# Designing a nanobody against a Solirubrobacter FHA domain-containing protein

Target sequence: MATGDSRSGGVRLVVLDGPDSGREFPLAGAFAIAIGRAEEAGIVIDDDQVSRRHALVTVFEDGARIDDLDSTNGTWVNGARIAVPHPLLEGDELRVGGTRLRLLIA

Starting nanobody, numbered sequentially along the chain: EVQLQASGGGLVQAGGSLRLSCAASGSFVGITAAAWYRQSPGKERELVAKSDVLKTDYADSVKGRFTISNDAAKNTVDLQMNSLKPEDTAVYYCNALLVILRRGDVYDEDVWGQGTQVTVSS

Predicted starting complex, target first:
Amino acid sequence: MATGDSRSGGVRLVVLDGPDSGREFPLAGAFAIAIGRAEEAGIVIDDDQVSRRHALVTVFEDGARIDDLDSTNGTWVNGARIAVPHPLLEGDELRVGGTRLRLLIA
Amino acid sequence: EVQLQASGGGLVQAGGSLRLSCAASGSFVGITAAAWYRQSPGKERELVAKSDVLKTDYADSVKGRFTISNDAAKNTVDLQMNSLKPEDTAVYYCNALLVILRRGDVYDEDVWGQGTQVTVSS
């Protein structure tokens, strides 16, 4: 999908609150990336309620999926705790620990 | 247990195209990174392409001709090879970094596929 004055559209996660509020994480490939407190996570969140490797986001050609990695406090999509891999849609709100993120697609 | 199985090698004329595919199977949550390497007789194995969600890098010798991609729905890592040259003749190996969740533990596993021969005739 083409948007803007460059190909800068695509899947990204935007942090909505906490110390990382406003940070954007572009997800340009069809690979997975971890959300976690550990520096080895691709998306590092400064929140002590977030597990070191908390969740895994997988990007597809036409969407995304989130998997909880047996996190201590769970992974939430639109206010509901997920128990199995869960599809993500444009505008979905994720919560890990006390931090919310939003999925944007172009 | 996880495995990578490579396919798509073969004989092709110079200037032709070939698509290598590396299928991941077994119990894993996702693929975070992938790479293709190649090895010609008498030479060291060299990186051809590597990619993750943030960036993709190619060896100078293949830029503009080869494309690495991941089809997360099929769990395959592909290498599209265009404008092939005799110098591209080699055994090609795929490699992927997989996230595994087992008994509450999360770890990364660096997995290699078996080689697949690509031969480019002049």
């Amino acid at each position: 999908m083409a948007t803007g004055d460059s190909r800068s559209g695509g899947v990204r996660l935007v942090v909505l609150d906490g110390p990382d509020s406003g940070r954007e994480f572009p997800l340009a490939g069809a690979f997975a990336i971890a959300i976690g407190r550990a520096e080895e996570a691709g998306i590092v969140i400064d929140d002590d309620q977030v597990s070191r490797r908390h969740a895994l986001v997988t990007v597809f050609e036409d969407g995304a999926r989130i998997d909880d990695l047996d996190s201590t406090n769970g992974t939430w999509v639109n206010g509901a705790r997920i128990a199995v891999p869960h599809p993500l849609l444009e505008g979905d709100e994720l919560r890990v620990g006390g931090t919310r993120l939003r999925l944007l697609i172009a | 247990e996880v495995q990578l199985q490579a396919s798509g090698g073969g004989l092709v004329q110079a200037g032709g195209s070939l698509r290598l595919s590396c299928a991941a199977s077994g119990s894993f949550v996702g693929i975070t990174a992938a790479a293709w390497y190649r090895q010609s007789p008498g030479k060291e194995r060299e990186l051809v392409a590597k990619s993750d969600v943030l960036k993709t890098d190619y060896a100078d010798s293949v830029k503009g001709r080869f494309t690495i991609s991941n089809d997360a729905a099929k769990n395959t890592v592909d290498l599209q090879m265009n404008s092939l040259k005799p110098e591209d003749t080699a055994v090609y190996y795929c490699n992927a970094l997989l996230v595994i969740l087992r008994r509450g533990d999360v770890y990364d596993e660096d997995v290699w596929g078996q080689g697949t021969q690509v031969t480019v005739s002049s």

Every structure here, and every verdict on whether binding rises, falls or holds, is computed rather than measured.

## The CDR1 and CDR3 loops

Does G104->K + V106->R help or harm the starting binder? It harms predicted binding. In CDR3, position 104 loses its backbone hydrogen bond to target D70, and position 106 leaves target R53 and L69 for R52. A positive side chain may sit poorly beside these arginines. The starting design remains the baseline.

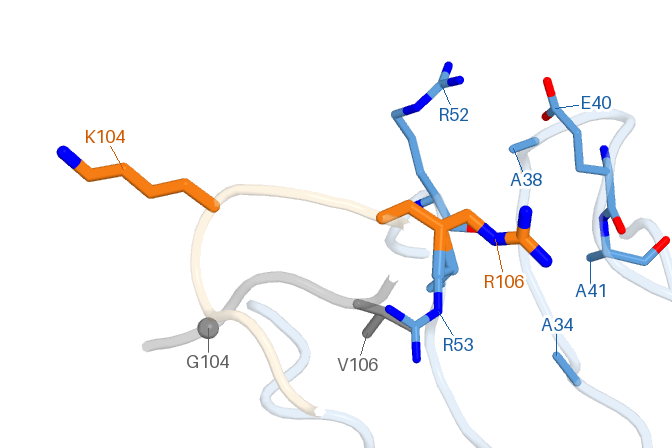
G104->K + V106->R near target R52 and R53, old binder overlaid on the new pose, with old side chains gray, new ones orange and target residues blue. Only one of the repeated predictions is pictured each time, with dashes for its possible hydrogen bonds; a bond that most other predictions lack is treated as absent in the text.

Does G30->F + G104->R reduce affinity? Yes, predicted affinity drops sharply, and no reliable pose emerges. Binder G30 in CDR1 grazes target L56, while G104 bonds to target D70. Either loop may need glycine's small size or flexibility.

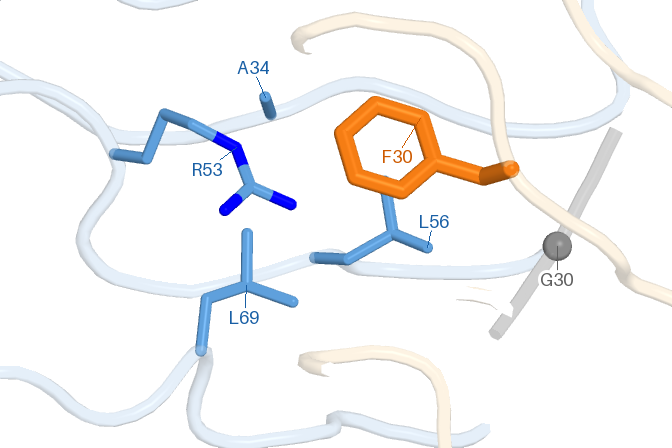
G30->F with target A34, R53, L56 and L69.

Is V29->R + L97->D affinity-enhancing, affinity-reducing or neutral? It is predicted to enhance affinity, and becomes the baseline. In CDR1, V29 rests against target L56, D67 and L69. Arginine keeps the L69 contact and forms a salt bridge with D67, suiting a patch that is both greasy and acidic. Position 97 in CDR3 makes no lasting contact, though it may contribute indirectly.

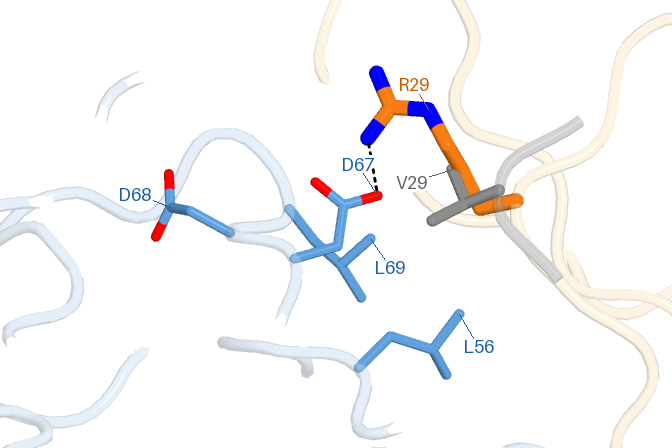
V29->R with target L56, D67, D68 and L69.

Does binding survive R29->V + D97->K intact? No, it weakens in the model. Valine regains its earlier packing but cannot pair with target D67, while K97 stays off the target. The lost bridge is a plausible cause, although the charge reversal at 97 could also matter.

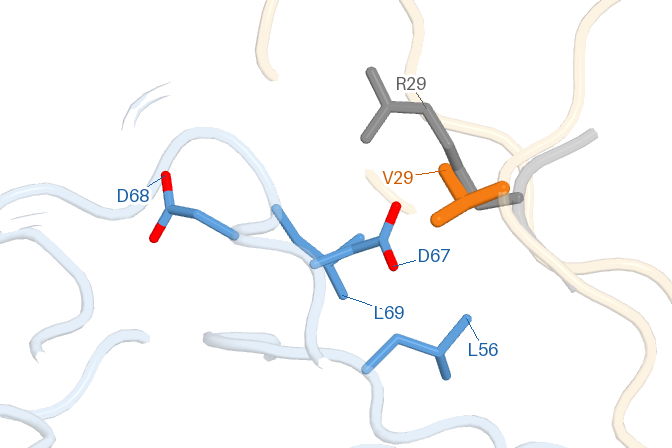
R29->V with target L56, D67, D68 and L69.

Is G30->A + V99->A favourable or unfavourable? It is predicted to be very unfavourable, with no trustworthy pose. Binder G30 brushes target A32 and L56, and V99 in CDR3 leans on that same leucine. Crowding at 30 or lost packing at 99 could be responsible.

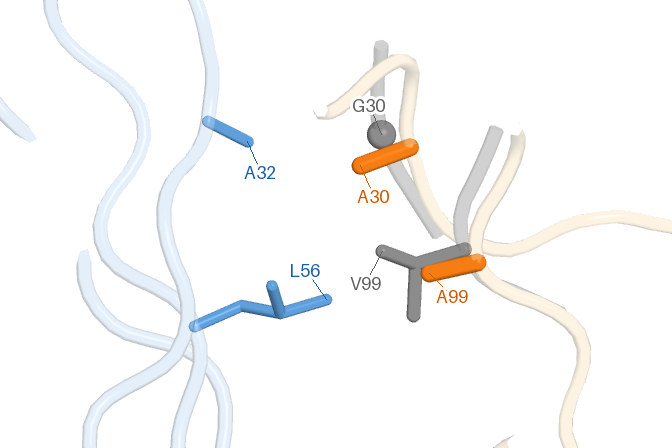
G30->A + V99->A with target A32 and L56.

## CDR2 and the neighbouring loops

Is the L54->F + V99->A variant a poorer binder than the baseline? Yes, much poorer by prediction. In CDR2, L54 only skims target P26 and A28, and F54 finds no stable partner. A99 loses target L56, and framework A73 loses target F60. Shortening V99 may loosen the whole arrangement.

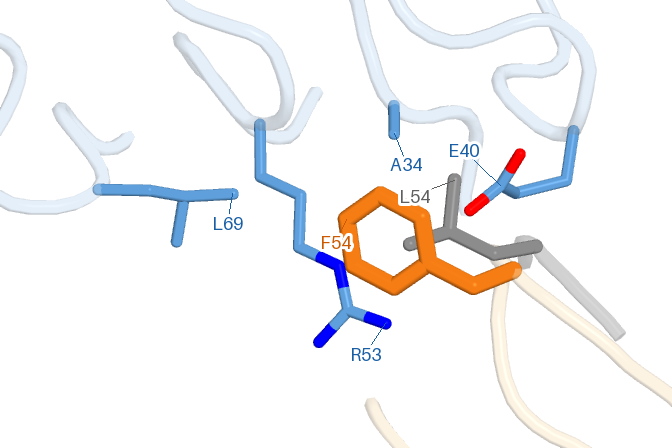
L54->F with target A34, E40, R53 and L69, old binder overlaid on the new pose.

Does L54->F + D110->N help or harm? It greatly harms modelled binding. F54 now lies against target P26 and I33, and binder V53 gains target F31, but binder L101 loses target L69. Position 110 in CDR3 has no steady contact either way. These contacts do not explain so large a drop.

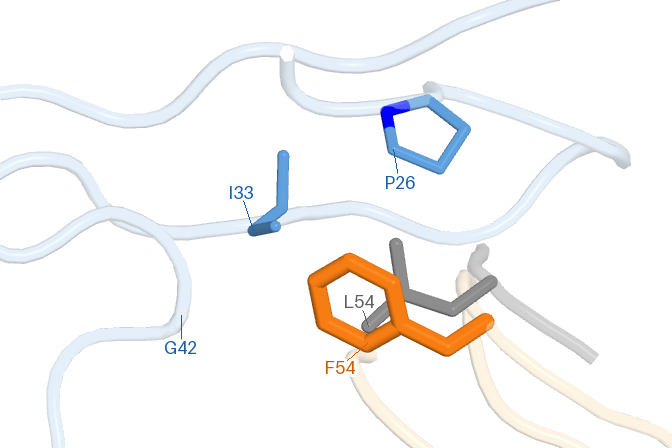
L54->F with target P26, I33 and G42.

Does L54->F + R103->S reduce affinity? No, predicted affinity increases, and both mutations join the baseline. F54 settles against target L27 and I33, with a backbone hydrogen bond to target R7, while binder V53 gains target F31 and V59. Position 103 in CDR3 stays clear of the target. The ring seems to fill a hydrophobic site, but its earlier results suggest that any benefit depends on the accompanying mutation.

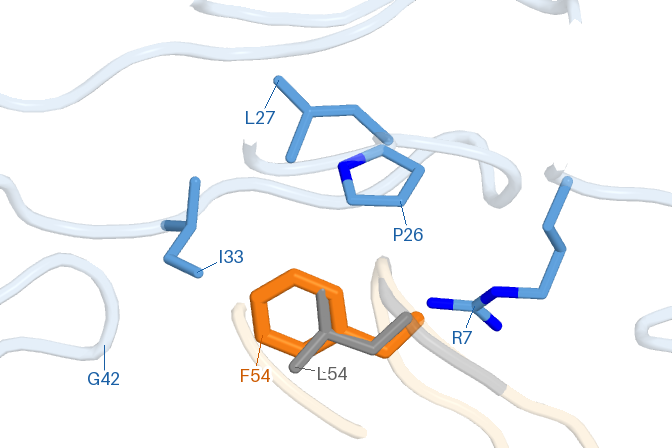
L54->F with target R7, P26, L27 and I33.

How would you categorise F54->Y + L101->V? It is affinity-reducing in the model. Y54 keeps target I33 and hydrogen-bonds to the target G42 backbone, but gives up R7 and L27. Binder V53 loses target G29, F31 and V59. In CDR3, V101 retains leucine's contacts with target L69 and D70, so the visible losses lie in CDR2.

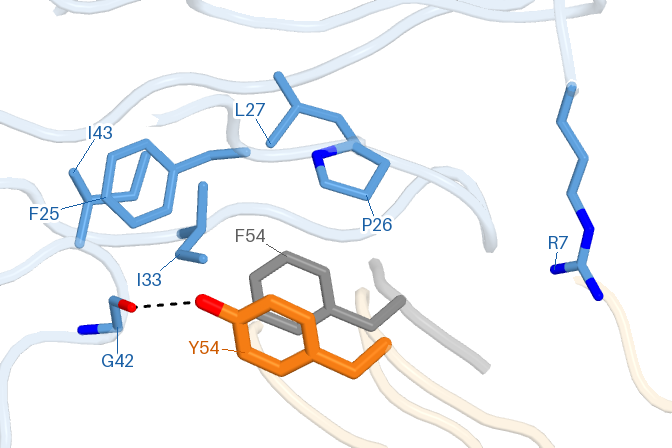
F54->Y with target R7, L27, I33 and G42.

Does binding come through F54->L + L101->F intact? No, it is predicted to weaken. L54 returns to skimming target P26 and A28, binder V53 loses target F31, and F101 lets go of target L69 and D70. Either loop could account for the decline.

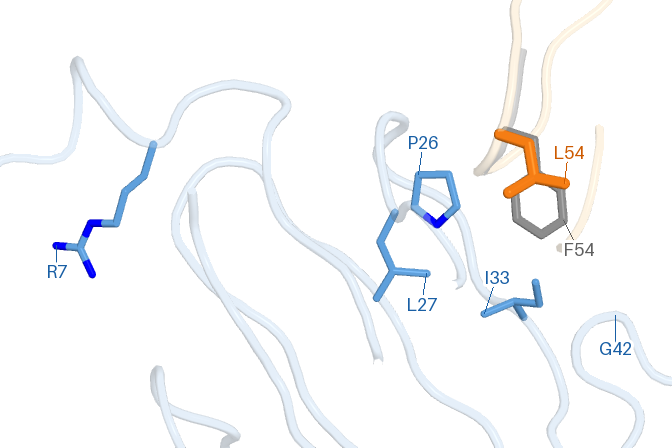
F54->L with target R7, P26, L27 and I33.

Is V53->L + K55->V favourable for binding? It is strongly unfavourable by prediction. Leucine still touches target L27, F31, I33 and V59, but loses valine's backbone hydrogen bonds to target A28 and G29. V55 drops lysine's faint contact with target R7, and binder V106 loses its backbone bond to target R53. The longer side chain at 53 may push the backbones out of register.

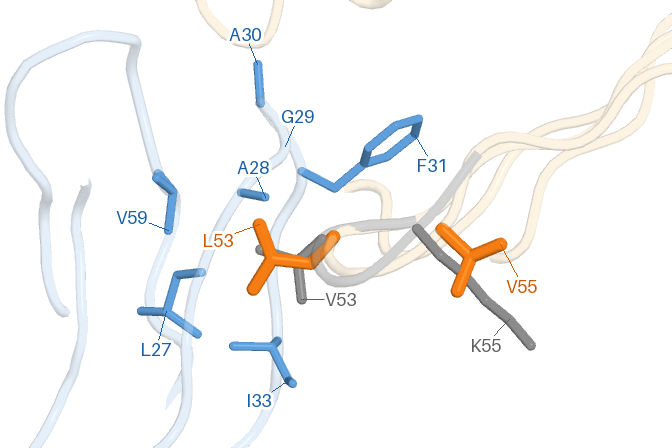
V53->L + K55->V with target L27, A28, G29, F31 and I33.

Does F54->D + G104->N make a poorer binder? Yes, a far poorer one in the model. D54 loses target R7, L27 and I33, and binder V53 loses target G29, F31 and V59. Position 104 only grazes target D70, before and after. A carboxylate probably suits the hydrophobic site badly.

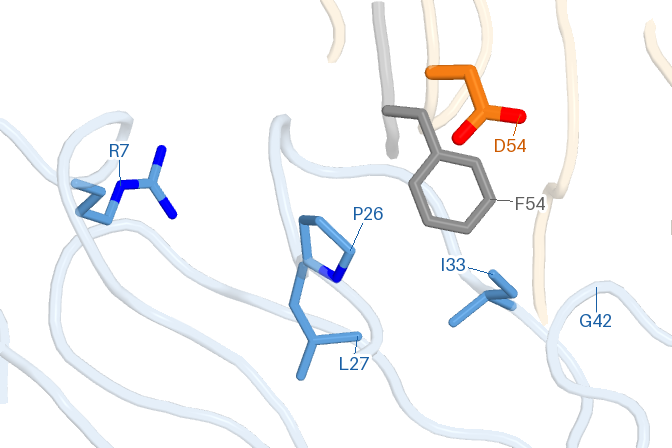
F54->D with target R7, L27 and I33.

Does G30->L + F54->Y help or harm? It severely harms predicted binding, leaving no dependable pose to compare with F54's contacts. Every replacement of binder G30 has ended this way, suggesting little room beside target A32 and L56, though each comes with a second mutation.

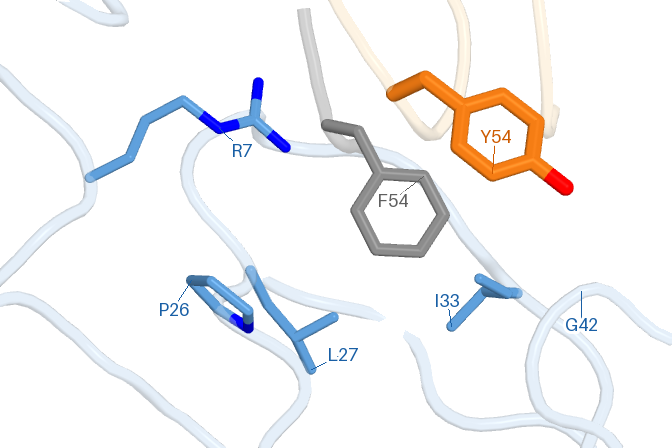
F54->Y with target R7, L27 and I33, the variant overlaid on the baseline pose.

## The acidic patch and the hydrophobic surfaces

Does R29->Y + D108->E reduce affinity? No, predicted affinity seems steady, and the baseline stays. Y29 keeps target L69 but loses the D67 bridge and a hydrogen bond to the D68 backbone. In CDR3, E108 trades aspartate's bridge with target R53 for glancing contacts with E40 and R53. Binder L101 also loses target L69 and D70. The contacts leave this tolerance unexplained, but neither bridge appears indispensable.

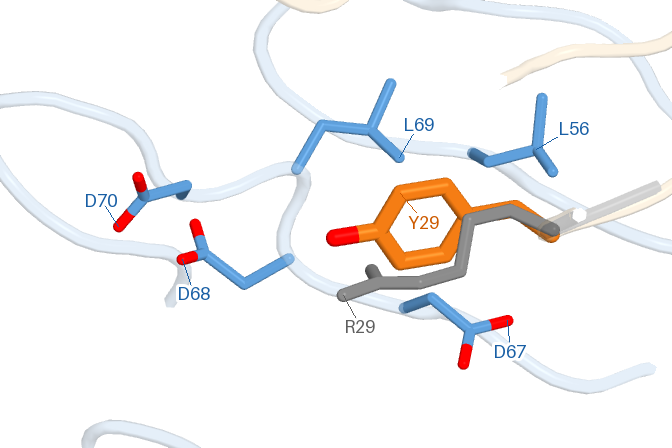
R29->Y with target D67, D68 and L69.

Which category fits V99->I + L101->K? It is predicted to be affinity-neutral and is not carried forward. Position 99 shifts from target L56 to L69, while K101 gives up L69 and forms a salt bridge with target D70. Binder V106 loses its backbone bond to target R53. Gains and losses plausibly cancel.

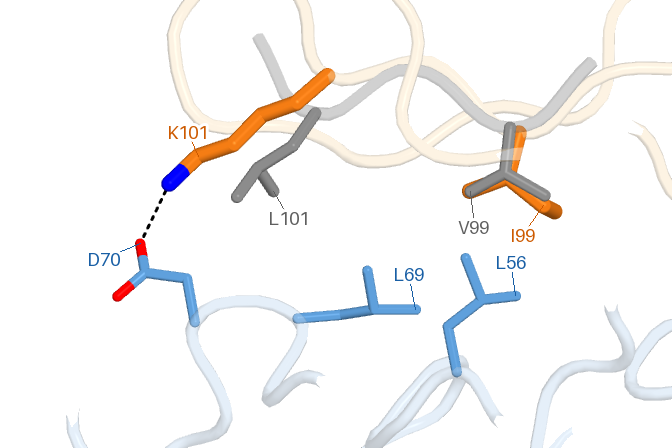
V99->I + L101->K with target L56, L69 and D70.

Does binding survive F54->L + V99->Y intact? No, modelled binding weakens greatly. Y99 extends from target L56 to A34 and L69, and framework N70 gains packing on target A30. However, L54 loses target R7, L27 and I33, and binder V53 loses target G29, F31 and V59. Extra contact elsewhere apparently cannot replace the CDR2 fit.

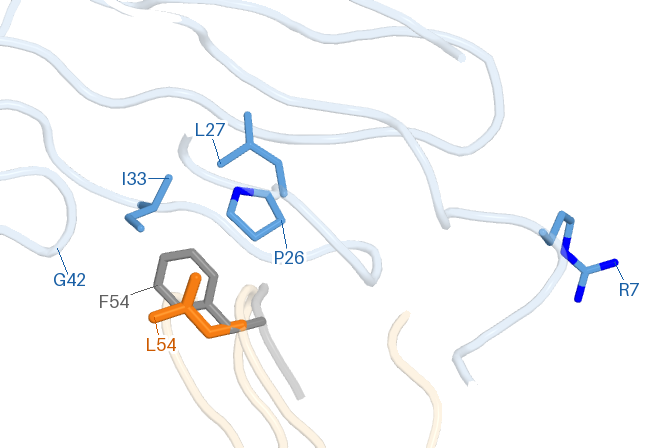
F54->L with target R7, P26, L27 and I33.

Is S51->M + V53->L favourable or unfavourable? It is computed to be highly unfavourable. M51 in CDR2 touches target F31 just as serine does. L53 keeps much of valine's packing, but loses target V59 and, again, both backbone bonds to target A28 and G29. The repeat suggests that this site needs valine's compact shape.

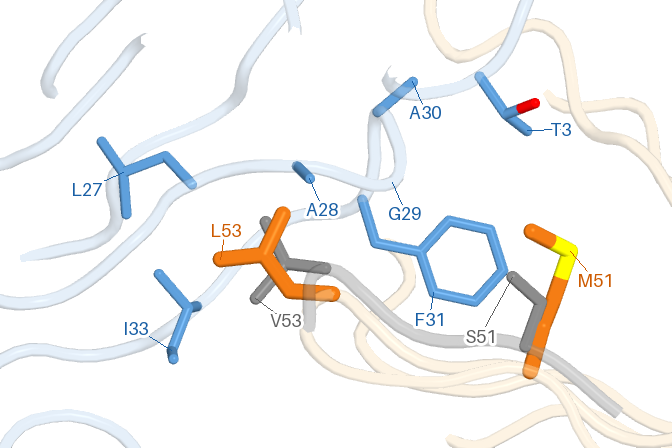
S51->M + V53->L with target L27, A28, G29, F31 and I33.

Is the R29->V + K55->G variant a poorer binder? Yes, much poorer by prediction, and it docks differently. Position 29 leaves target D67, D68 and L69 for F31 and F60, while G55 loses the light touch on target R7. Losing the charge pair or making CDR2 more flexible could explain the shift.

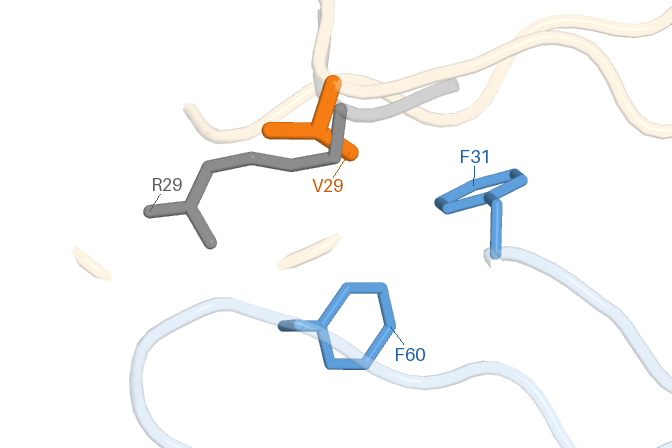
R29->V with target F31 and F60, old binder overlaid on the new pose.

Does R29->K + F54->Y help or harm? Neither, really: predicted binding holds, and the baseline stays. Lysine preserves the target D67 bridge and L69 contact, though not the D68 bond. Y54 keeps target L27 and I33 but loses R7, and binder V53 loses target F31. Both mutations conserve the essential chemistry, which probably explains the tolerance.

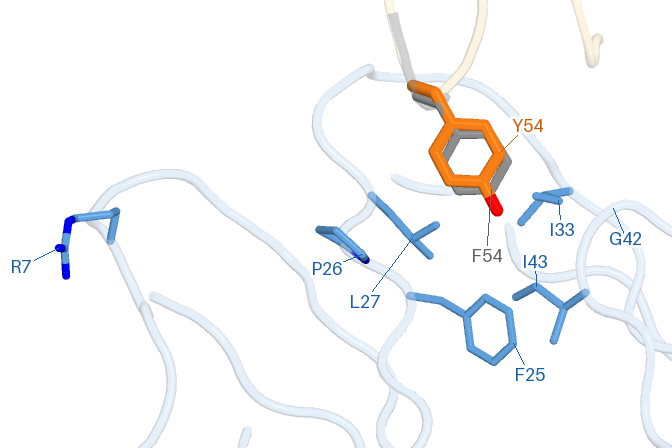
F54->Y with target R7, L27, I33 and G42.

## What the target wants from a binder

The best design carries V29->R + L54->F + L97->D + R103->S. It has a confidently modelled interface and is predicted to bind far better than the start.

Its sequence is: EVQLQASGGGLVQAGGSLRLSCAASGSFRGITAAAWYRQSPGKERELVAKSDVFKTDYADSVKGRFTISNDAAKNTVDLQMNSLKPEDTAVYYCNADLVILRSGDVYDEDVWGQGTQVTVSS

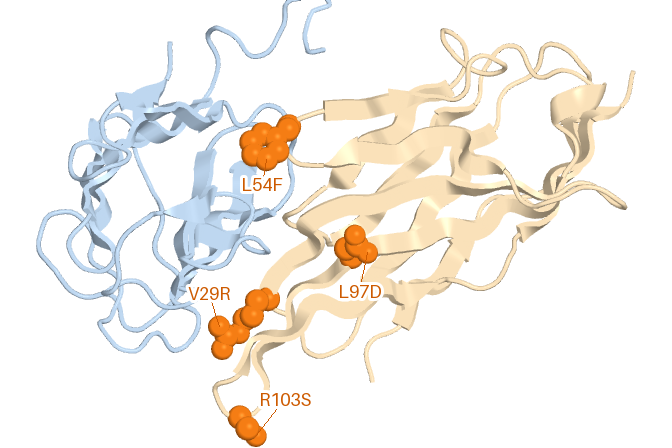
The final complex, with the target pale blue, the binder pale orange and side chains that differ from the start as orange spheres.

The predictions favour a close hydrophobic fit in CDR2. Binder V53 joins backbone to backbone with target A28 and G29, and an aromatic residue at 54, preferably phenylalanine, covers target L27 and I33. Binder I31, A34, S51 and N70 gather around target F31, while framework A72 and A73 meet target F60.

At binder position 29, they favour a long side chain reaching target L69. Arginine or lysine also pairs with target D67, although tyrosine is tolerated alongside E108. CDR3 suits valine or isoleucine at 99 near target L56 and L69, leucine or lysine at 101 beside target D70, and V106 and D108 against target R53.

The predictions argue against replacing binder G30, G104 or K55, placing leucine at 53 or aspartate at 54, and using alanine or tyrosine at 99. Because every variant pairs two mutations, these preferences remain inferences.